Engineer: An arginine sits in a target loop, just past a helix and beside a pair of cysteines. This is the recombination DNA endonuclease from Percyvirus, possibly just one domain, and our binder is a nanobody.

Target: MKHSEVAEVRNAQIAAQGNRCALCGLAGVASDPCLDHDHKDGAVRATLHRSCNALLGHVENNRNRRGLGGDVQFMAFCHGIGPYLQKYKFPVTGLIHPTFKTEDEKRIARNTKARKARATAKAKGKP

Starting nanobody: DVQLVESGGGLVQPGGSLRLSCAASGDDFYPGVMGWYRQAPGKQRELVATIGDFGLTEYADSVKGRFTISRDNAKNTVYLQMNSLRPEDTAVYYCNALVYYRYGYPIAYWGQGTLVTVSS

Predicted starting complex, target first:
């Protein structure tokens, strides 16, 4: 298709989709729409929220590097995301993972790293 | 094509209950998000509730705690249980579904509407 036709196709899809995103199904796609395509072959798909389109693209671009190259495994992963995140919306294990730091803990670590870097730079510098 | 057929509307007193149903029928289709909208006289159509194909729900603030949306995927049917009805709930209620086909983009379909009147 020509670049001049993109807006026309997108608007026709928005109307047919009832102003709903084809990915998430929620209303309001017309406020910031993207006409999505498959990056492998350029095939036009449907109209999505810009945010849904962006995240989907990130997922598709990285699936092979993350070991989700097989379509069956990838579709199972996609199907599982929503129910999994809903189940753990609130803490259920009573545990906090050791890689997590509070904003105060992050700030302290940044300040410590900055002091150490200044000290290292001063030690390497010449008078 | 897909048809959505609503039922369950009627006249009810304030504080009463109604249950709306909407069945989707057609060939070779997959309903995604289904939901209910309503339109009172002189007002714009507004969202009441939606339900996704794996059960996640959203409600308008005005109906939270009073209305419950559910679906039976085997029957391609969505329900709206309306409790503690108020005169401001009076409207034509429309079923809506975003329907997927093997090829192309999804298409939104609307039911014919069913009238709910809440009056003493």
């Amino acid at each position: 298709m020509k670049h001049s036709e993109v807006a026309e196709v997108r608007n026709a899809q928005i109307a047919a989709q009832g102003n709903r995103c084809a990915l998430c199904g929620l209303a309001g796609v017309a406020s910031d729409p993207c006409l999505d395509h498959d990056h492998k072959d350029g095939a036009v798909r449907a109209t999505l929220h810009r945010s849904c389109n962006a995240l989907l693209g990130h997922v598709e671009n990285n699936r092979n590097r993350r070991g989700l190259g097989g379509d069956v495994q990838f579709m199972a992963f996609c199907h599982g995301i929503g129910p999994y995140l809903q189940k753990y919306k609130f803490p259920v294990t009573g545990l906090i993972h050791p890689t997590f730091k509070t904003e105060d803990e992050k700030r302290i670590a940044r300040n410590t790293k900055a002091r150490k870097a200044r000290a290292t730079a001063k030690a390497k510098g010449k008078p | 094509d897909v048809q959505l057929v609503e039922s369950g509307g009627g006249l009810v007193q304030p504080g009463g209950s109604l249950r709306l149903s909407c069945a989707a029928s057609g060939d070779d289709f997959y309903p995604g998000v289904m939901g209910w909208y309503r339109q009172a006289p002189g007002k714009q159509r507004e969202l009441v509730a939606t339900i996704g194909d794996f059960g996640l729900t959203e409600y308008a603030d005005s109906v939270k705690g009073r209305f419950t949306i559910s679906r039976d995927n085997a029957k391609n049917t969505v329900y709206l249980q309306m409790n503690s009805l108020r005169p401001e709930d009076t409207a034509v209620y429309y079923c809506n579904a975003l329907v997927y086909y093997r090829y192309g983009y999804p298409i939104a379909y609307w039911g014919q509407g069913t009238l709910v009147t809440v009056s003493s």

Analyst: That is the target's R20, numbering each chain sequentially rather than by an antibody scheme. Every structure and binding effect we discuss is computed, not measured. Each mutant is compared with its parent, the best design so far.

Engineer: In the binder's CDR3, Y105 rests against target Q13, A16 and A46. What does Y105→N do?

Analyst: The mutant ranks lower and has no reliable docking arrangement. In this parent, the broad ring probably covers a patch between helix and strand that asparagine cannot.

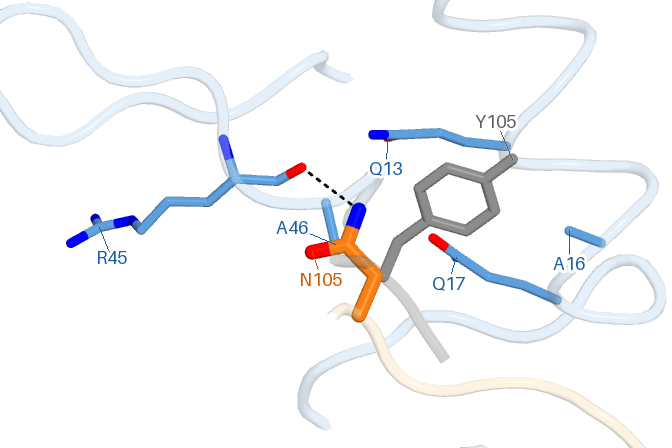
Y105→N beside target Q13, A16 and A46, with the old side chain gray, the new one orange and target residues blue. Throughout, dashed lines are the polar contacts of just the one model drawn; the text follows the consensus of the predictions, so the two can differ.

Engineer: And Y105→H, with a different ring facing those same residues?

Analyst: Predicted affinity falls, and the placement is again uncertain. Histidine is smaller and more polar, so it may be a poor substitute on those alanines. Tyrosine stays.

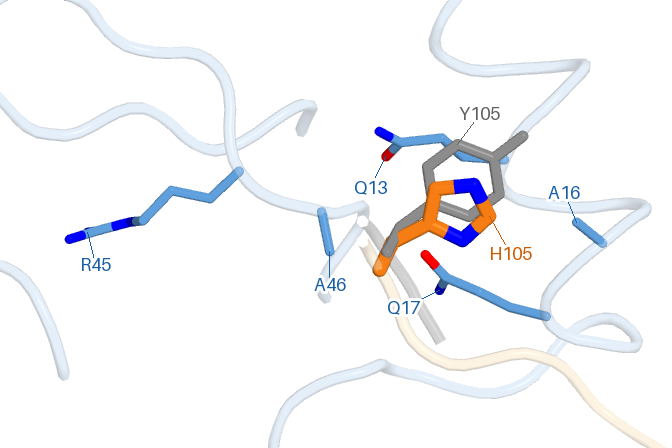
Y105→H near target Q13, A16 and A46.

Engineer: Binder I107, also in CDR3, only grazes target A16. What about I107→D?

Analyst: It scores below the parent, without a dependable pose. So faint a contact explains little, though a charge here might unsettle the loop.

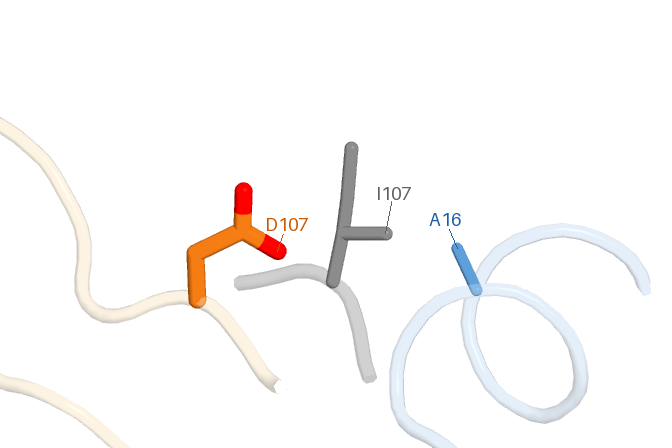
I107→D next to target A16.

Engineer: Now take P31→V in CDR1, E58→Q in CDR2, and N96→D and Y105→N in CDR3. P31 has no lasting contact, E58 brushes target L26, N96 hydrogen-bonds to target R20, and Y105 covers its patch.

Analyst: The modelled interaction gets stronger, and this becomes the parent. D96 forms a salt bridge with R20, which also gains a hydrogen bond from binder T50 and loses one from framework Y37. V31 and Q58 engage no more than their predecessors. N105 just reaches target Q13 and R45, and binder P106 leaves target Q17 and A22.

Pairing a carboxylate with arginine is a plausible source of the gain, especially as Y105→N alone ranks lower, but this mutant cannot separate the mutations.

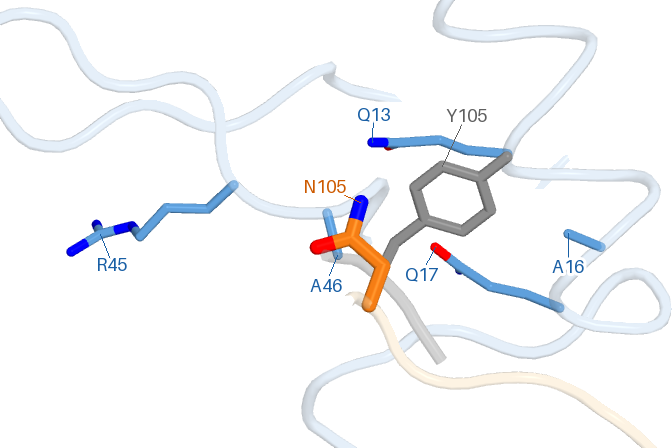
Y105→N with target Q13, A16, R45 and A46.

Engineer: Consider F54→S in CDR2 with L98→M, Y100→N and I107→R in CDR3. F54 lies against target P83, L98 against Q17 and R20, Y100 hydrogen-bonds to the target's A22 backbone, and I107 skims A16.

Analyst: That combination is predicted to bind more weakly, and no clear pose emerges. Losing both aromatic rings while reshaping position 98 may remove too much fitted surface, but I cannot single out a cause.

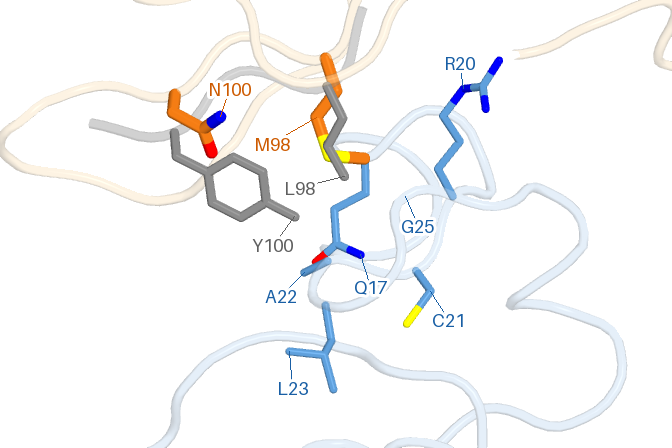
L98→M and Y100→N around target Q17, R20 and A22.

Engineer: What about L56→I in CDR2 with P106→A? L56 lightly touches target Q86, and in this parent P106 sits against target A46.

Analyst: The pair ranks lower. I56 keeps the faint Q86 contact, while A106 gives up A46 and only brushes target A16 and Q17. Binder F54 also comes away from P83. Proline's rigid ring may help hold CDR3 in place, although the isoleucine could share responsibility.

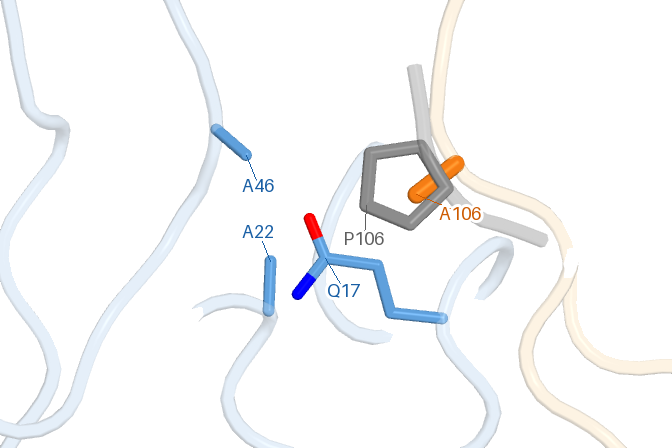
P106→A near target Q17, A22 and A46.

Engineer: Suppose we make only L98→K, where the leucine lies against target Q17 and R20.

Analyst: Predicted affinity falls sharply, with no trustworthy pose. Leucine probably fits against the hydrocarbon portions of those long polar side chains. Lysine loses that branched shape and brings a positive charge close to the arginine.

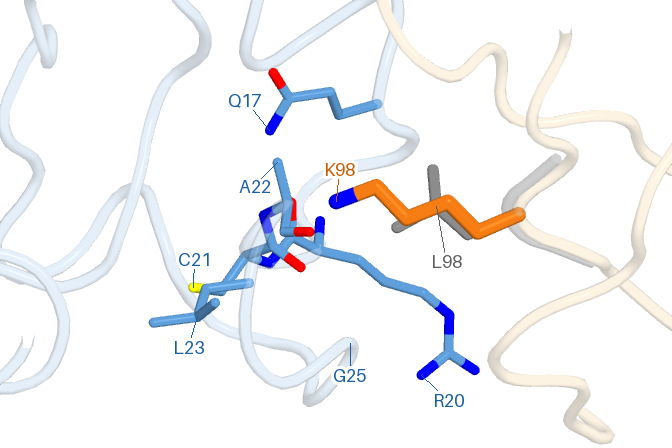
L98→K laid onto the parent's pose, near target Q17 and R20.

Engineer: How about F54→Y with N105→S? The phenylalanine contacts target P83, and the asparagine grazes target Q13 and R45.

Analyst: The mutant scores below the parent, and its position on the target is unresolved. The added hydroxyl may suit the proline surface poorly, or serine may be too short. The contacts do not tell us which.

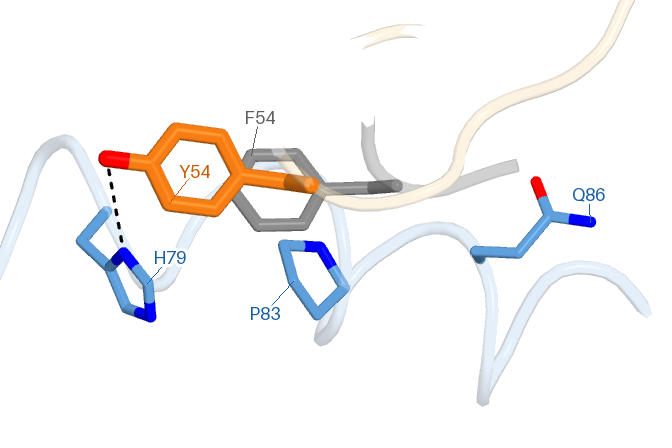
F54→Y beside target H79, P83 and Q86.

Engineer: Binder D96 makes the salt bridge to target R20. What happens with D96→L?

Analyst: The modelled interaction gets much weaker, and no convincing arrangement remains. Leucine offers neither a charge nor a hydrogen bond to the arginine. Since this mutation stands alone, it is good evidence that the aspartate matters.

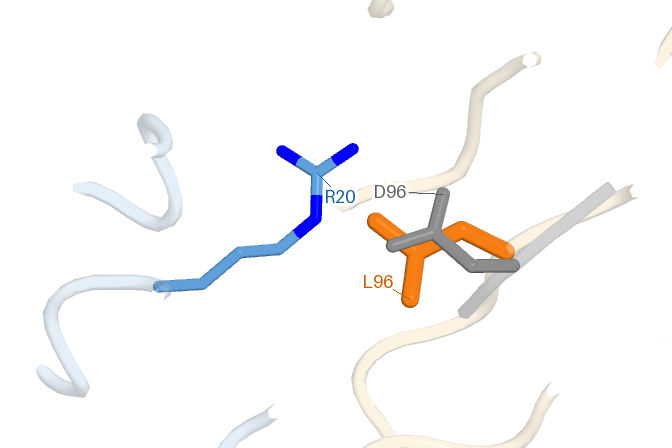
D96→L laid onto the parent's pose, facing target R20.

Engineer: And D96→T with L98→D? That replaces the salt-bridging residue and puts an acid where leucine meets target Q17 and R20.

Analyst: It ranks far lower, again lacking a settled pose. An acid merely near R20 seems insufficient. The likely costs are the carboxylate's placement at 96 and the nonpolar contact at 98, though here they are lost together.

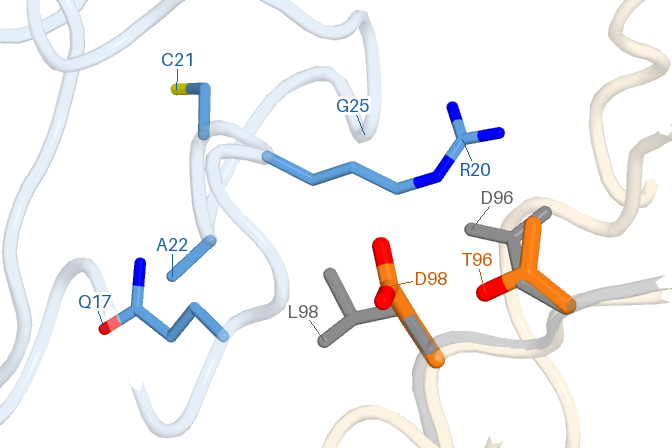
D96→T and L98→D laid onto the parent's pose, near target Q17 and R20.

Engineer: In CDR1, V33 presses against target R20 and G25. What does V33→A give?

Analyst: Predicted affinity rises, so the alanine is carried forward. It keeps the G25 contact, while the R20 contact drops out in this model. No new interaction explains the gain, but a smaller side chain may relieve crowding beside the arginine.

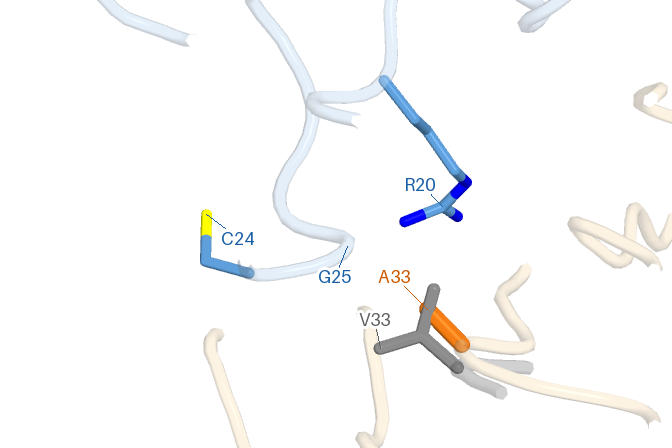
V33→A by target R20, C24 and G25.

Engineer: In CDR2, take G52→L with Q58→E. The glycine makes no consistent contact, and the glutamine just touches target L26.

Analyst: This mutant is predicted to bind more tightly and becomes the parent. L52 settles against target G25, whose lack of a side chain leaves room for a close approach. E58, the starting residue restored, still only grazes L26. Meanwhile, binder N105 gains a hydrogen bond to the target's R45 backbone. The added leucine surface is a reasonable explanation, but neither mutation is tested alone.

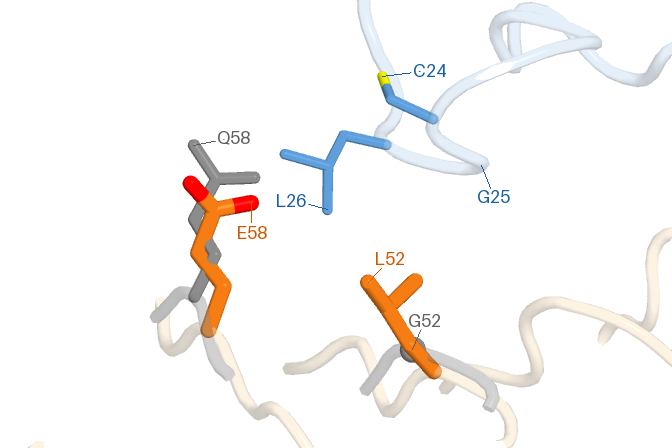
G52→L and Q58→E along target C24, G25 and L26.

Engineer: What of Y100→L with P106→T? Y100 both leans on target A22 and hydrogen-bonds to its backbone, and P106 meets target A46.

Analyst: Together they score below the parent. L100 has no sustained contact, T106 touches A22 instead of A46, and N105 loses its bond to R45. Leucine probably lacks the reach and hydroxyl that suit tyrosine here, while threonine may let the loop shift.

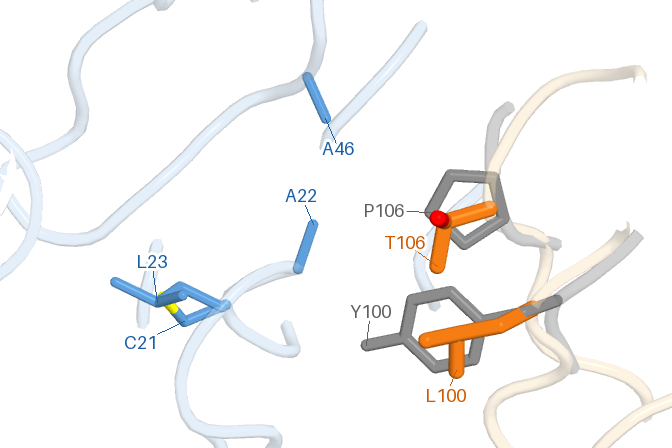
Y100→L and P106→T near target A22 and A46.

Engineer: Consider V31→P, D96→N and N105→Y, all starting residues, plus I107→K. V31 has no regular contact, D96 pairs with target R20, N105 bonds to the R45 backbone, and I107 brushes A16.

Analyst: The result is predicted to bind far more weakly. N96 hydrogen-bonds to R20 in place of the salt bridge, and Y105 regains target Q13, A16 and A46 without the R45 bond. P31 and K107 add no contact. Binder P106 moves from A46 to A22, and framework L47 picks up target A27. Binder A33, which touches R20 in this parent, loses that contact.

Losing the charge pair would fit the other results at 96, although these mutations are not separated.

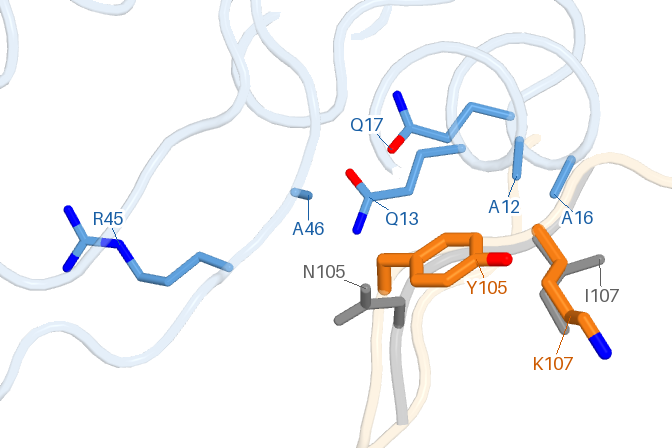
N105→Y and I107→K with target Q13, A16, R45 and A46.

Engineer: And P106→E by itself, replacing the proline against target A46?

Analyst: The modelled interaction gets weaker. E106 lies against target A22 instead, and N105 again loses its hydrogen bond to R45. The resemblance to the threonine mutant suggests that proline holds this stretch of CDR3 toward the target's strand.

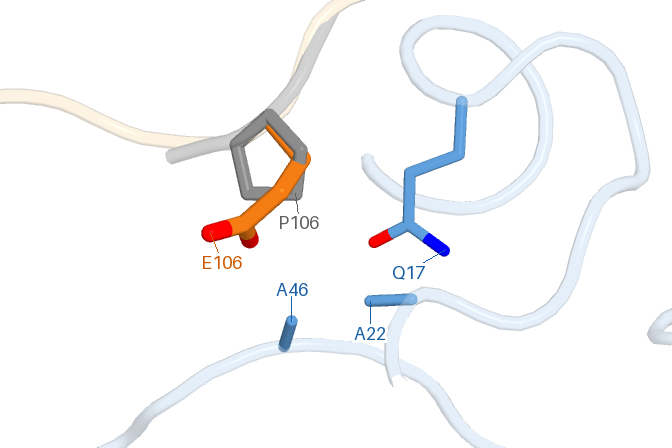
P106→E among target Q17, A22 and A46.

Engineer: What about Y100→E with N105→Y? Y100 contacts target A22 and its backbone, while N105 bonds to the backbone of target R45.

Analyst: The mutant ranks lower. E100 only skims A22, Y105 rests on target Q13, and P106 comes off A46. Both hydrogen bonds to the target backbone are gone, which may explain the decline, though I cannot apportion it.

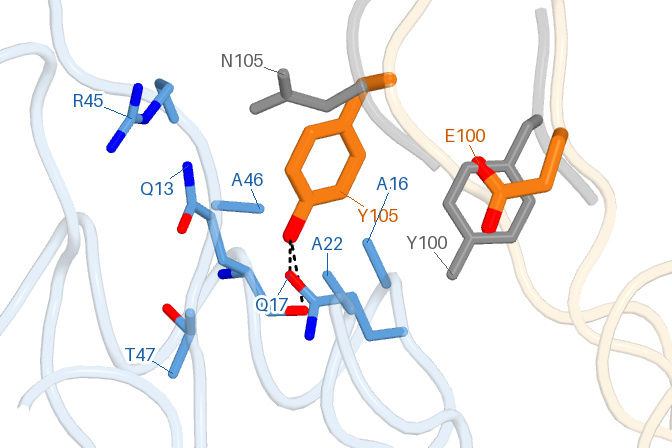
Y100→E and N105→Y near target Q13, A22, R45 and A46.

Engineer: Which design comes out best overall?

Analyst: The current parent, which differs from the start by P31→V, V33→A, G52→L, N96→D and Y105→N. It ranks far higher than the starting nanobody, with moderate confidence in the predicted interface.

Final nanobody: DVQLVESGGGLVQPGGSLRLSCAASGDDFYVGAMGWYRQAPGKQRELVATILDFGLTEYADSVKGRFTISRDNAKNTVYLQMNSLRPEDTAVYYCDALVYYRYGNPIAYWGQGTLVTVSS

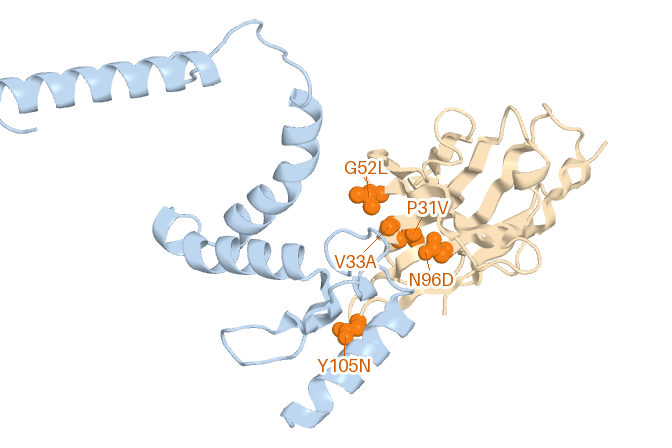
The whole final complex, with the target pale blue, the binder pale orange and side chains that differ from the start as orange spheres.

Engineer: So what does this target want from a binder?

Analyst: The predictions favor building around target R20, with aspartate at binder position 96 for the salt bridge, T50 for a hydrogen bond, and nonpolar L98 against R20 and Q17. Nearby, they favor a small alanine at 33 and, less certainly, leucine at 52 over target G25. Binder F54 supplies an aromatic contact with the helix at target G82.

Along CDR3, the favored design has Y100 bonding to the target's A22 backbone, rigid P106 against A46, and A108 resting on Q17 while bonding backbone to backbone with A16. Position 105 depends on its surroundings: tyrosine is preferred in the starting design, while asparagine reaches the R45 backbone in the final one.

The predictions argue against removing the acid at 96, putting a charge at 98 or replacing the proline at 106. Charges at 107 and replacements for F54 or Y100 also rank lower, though that evidence comes mostly from combined mutations.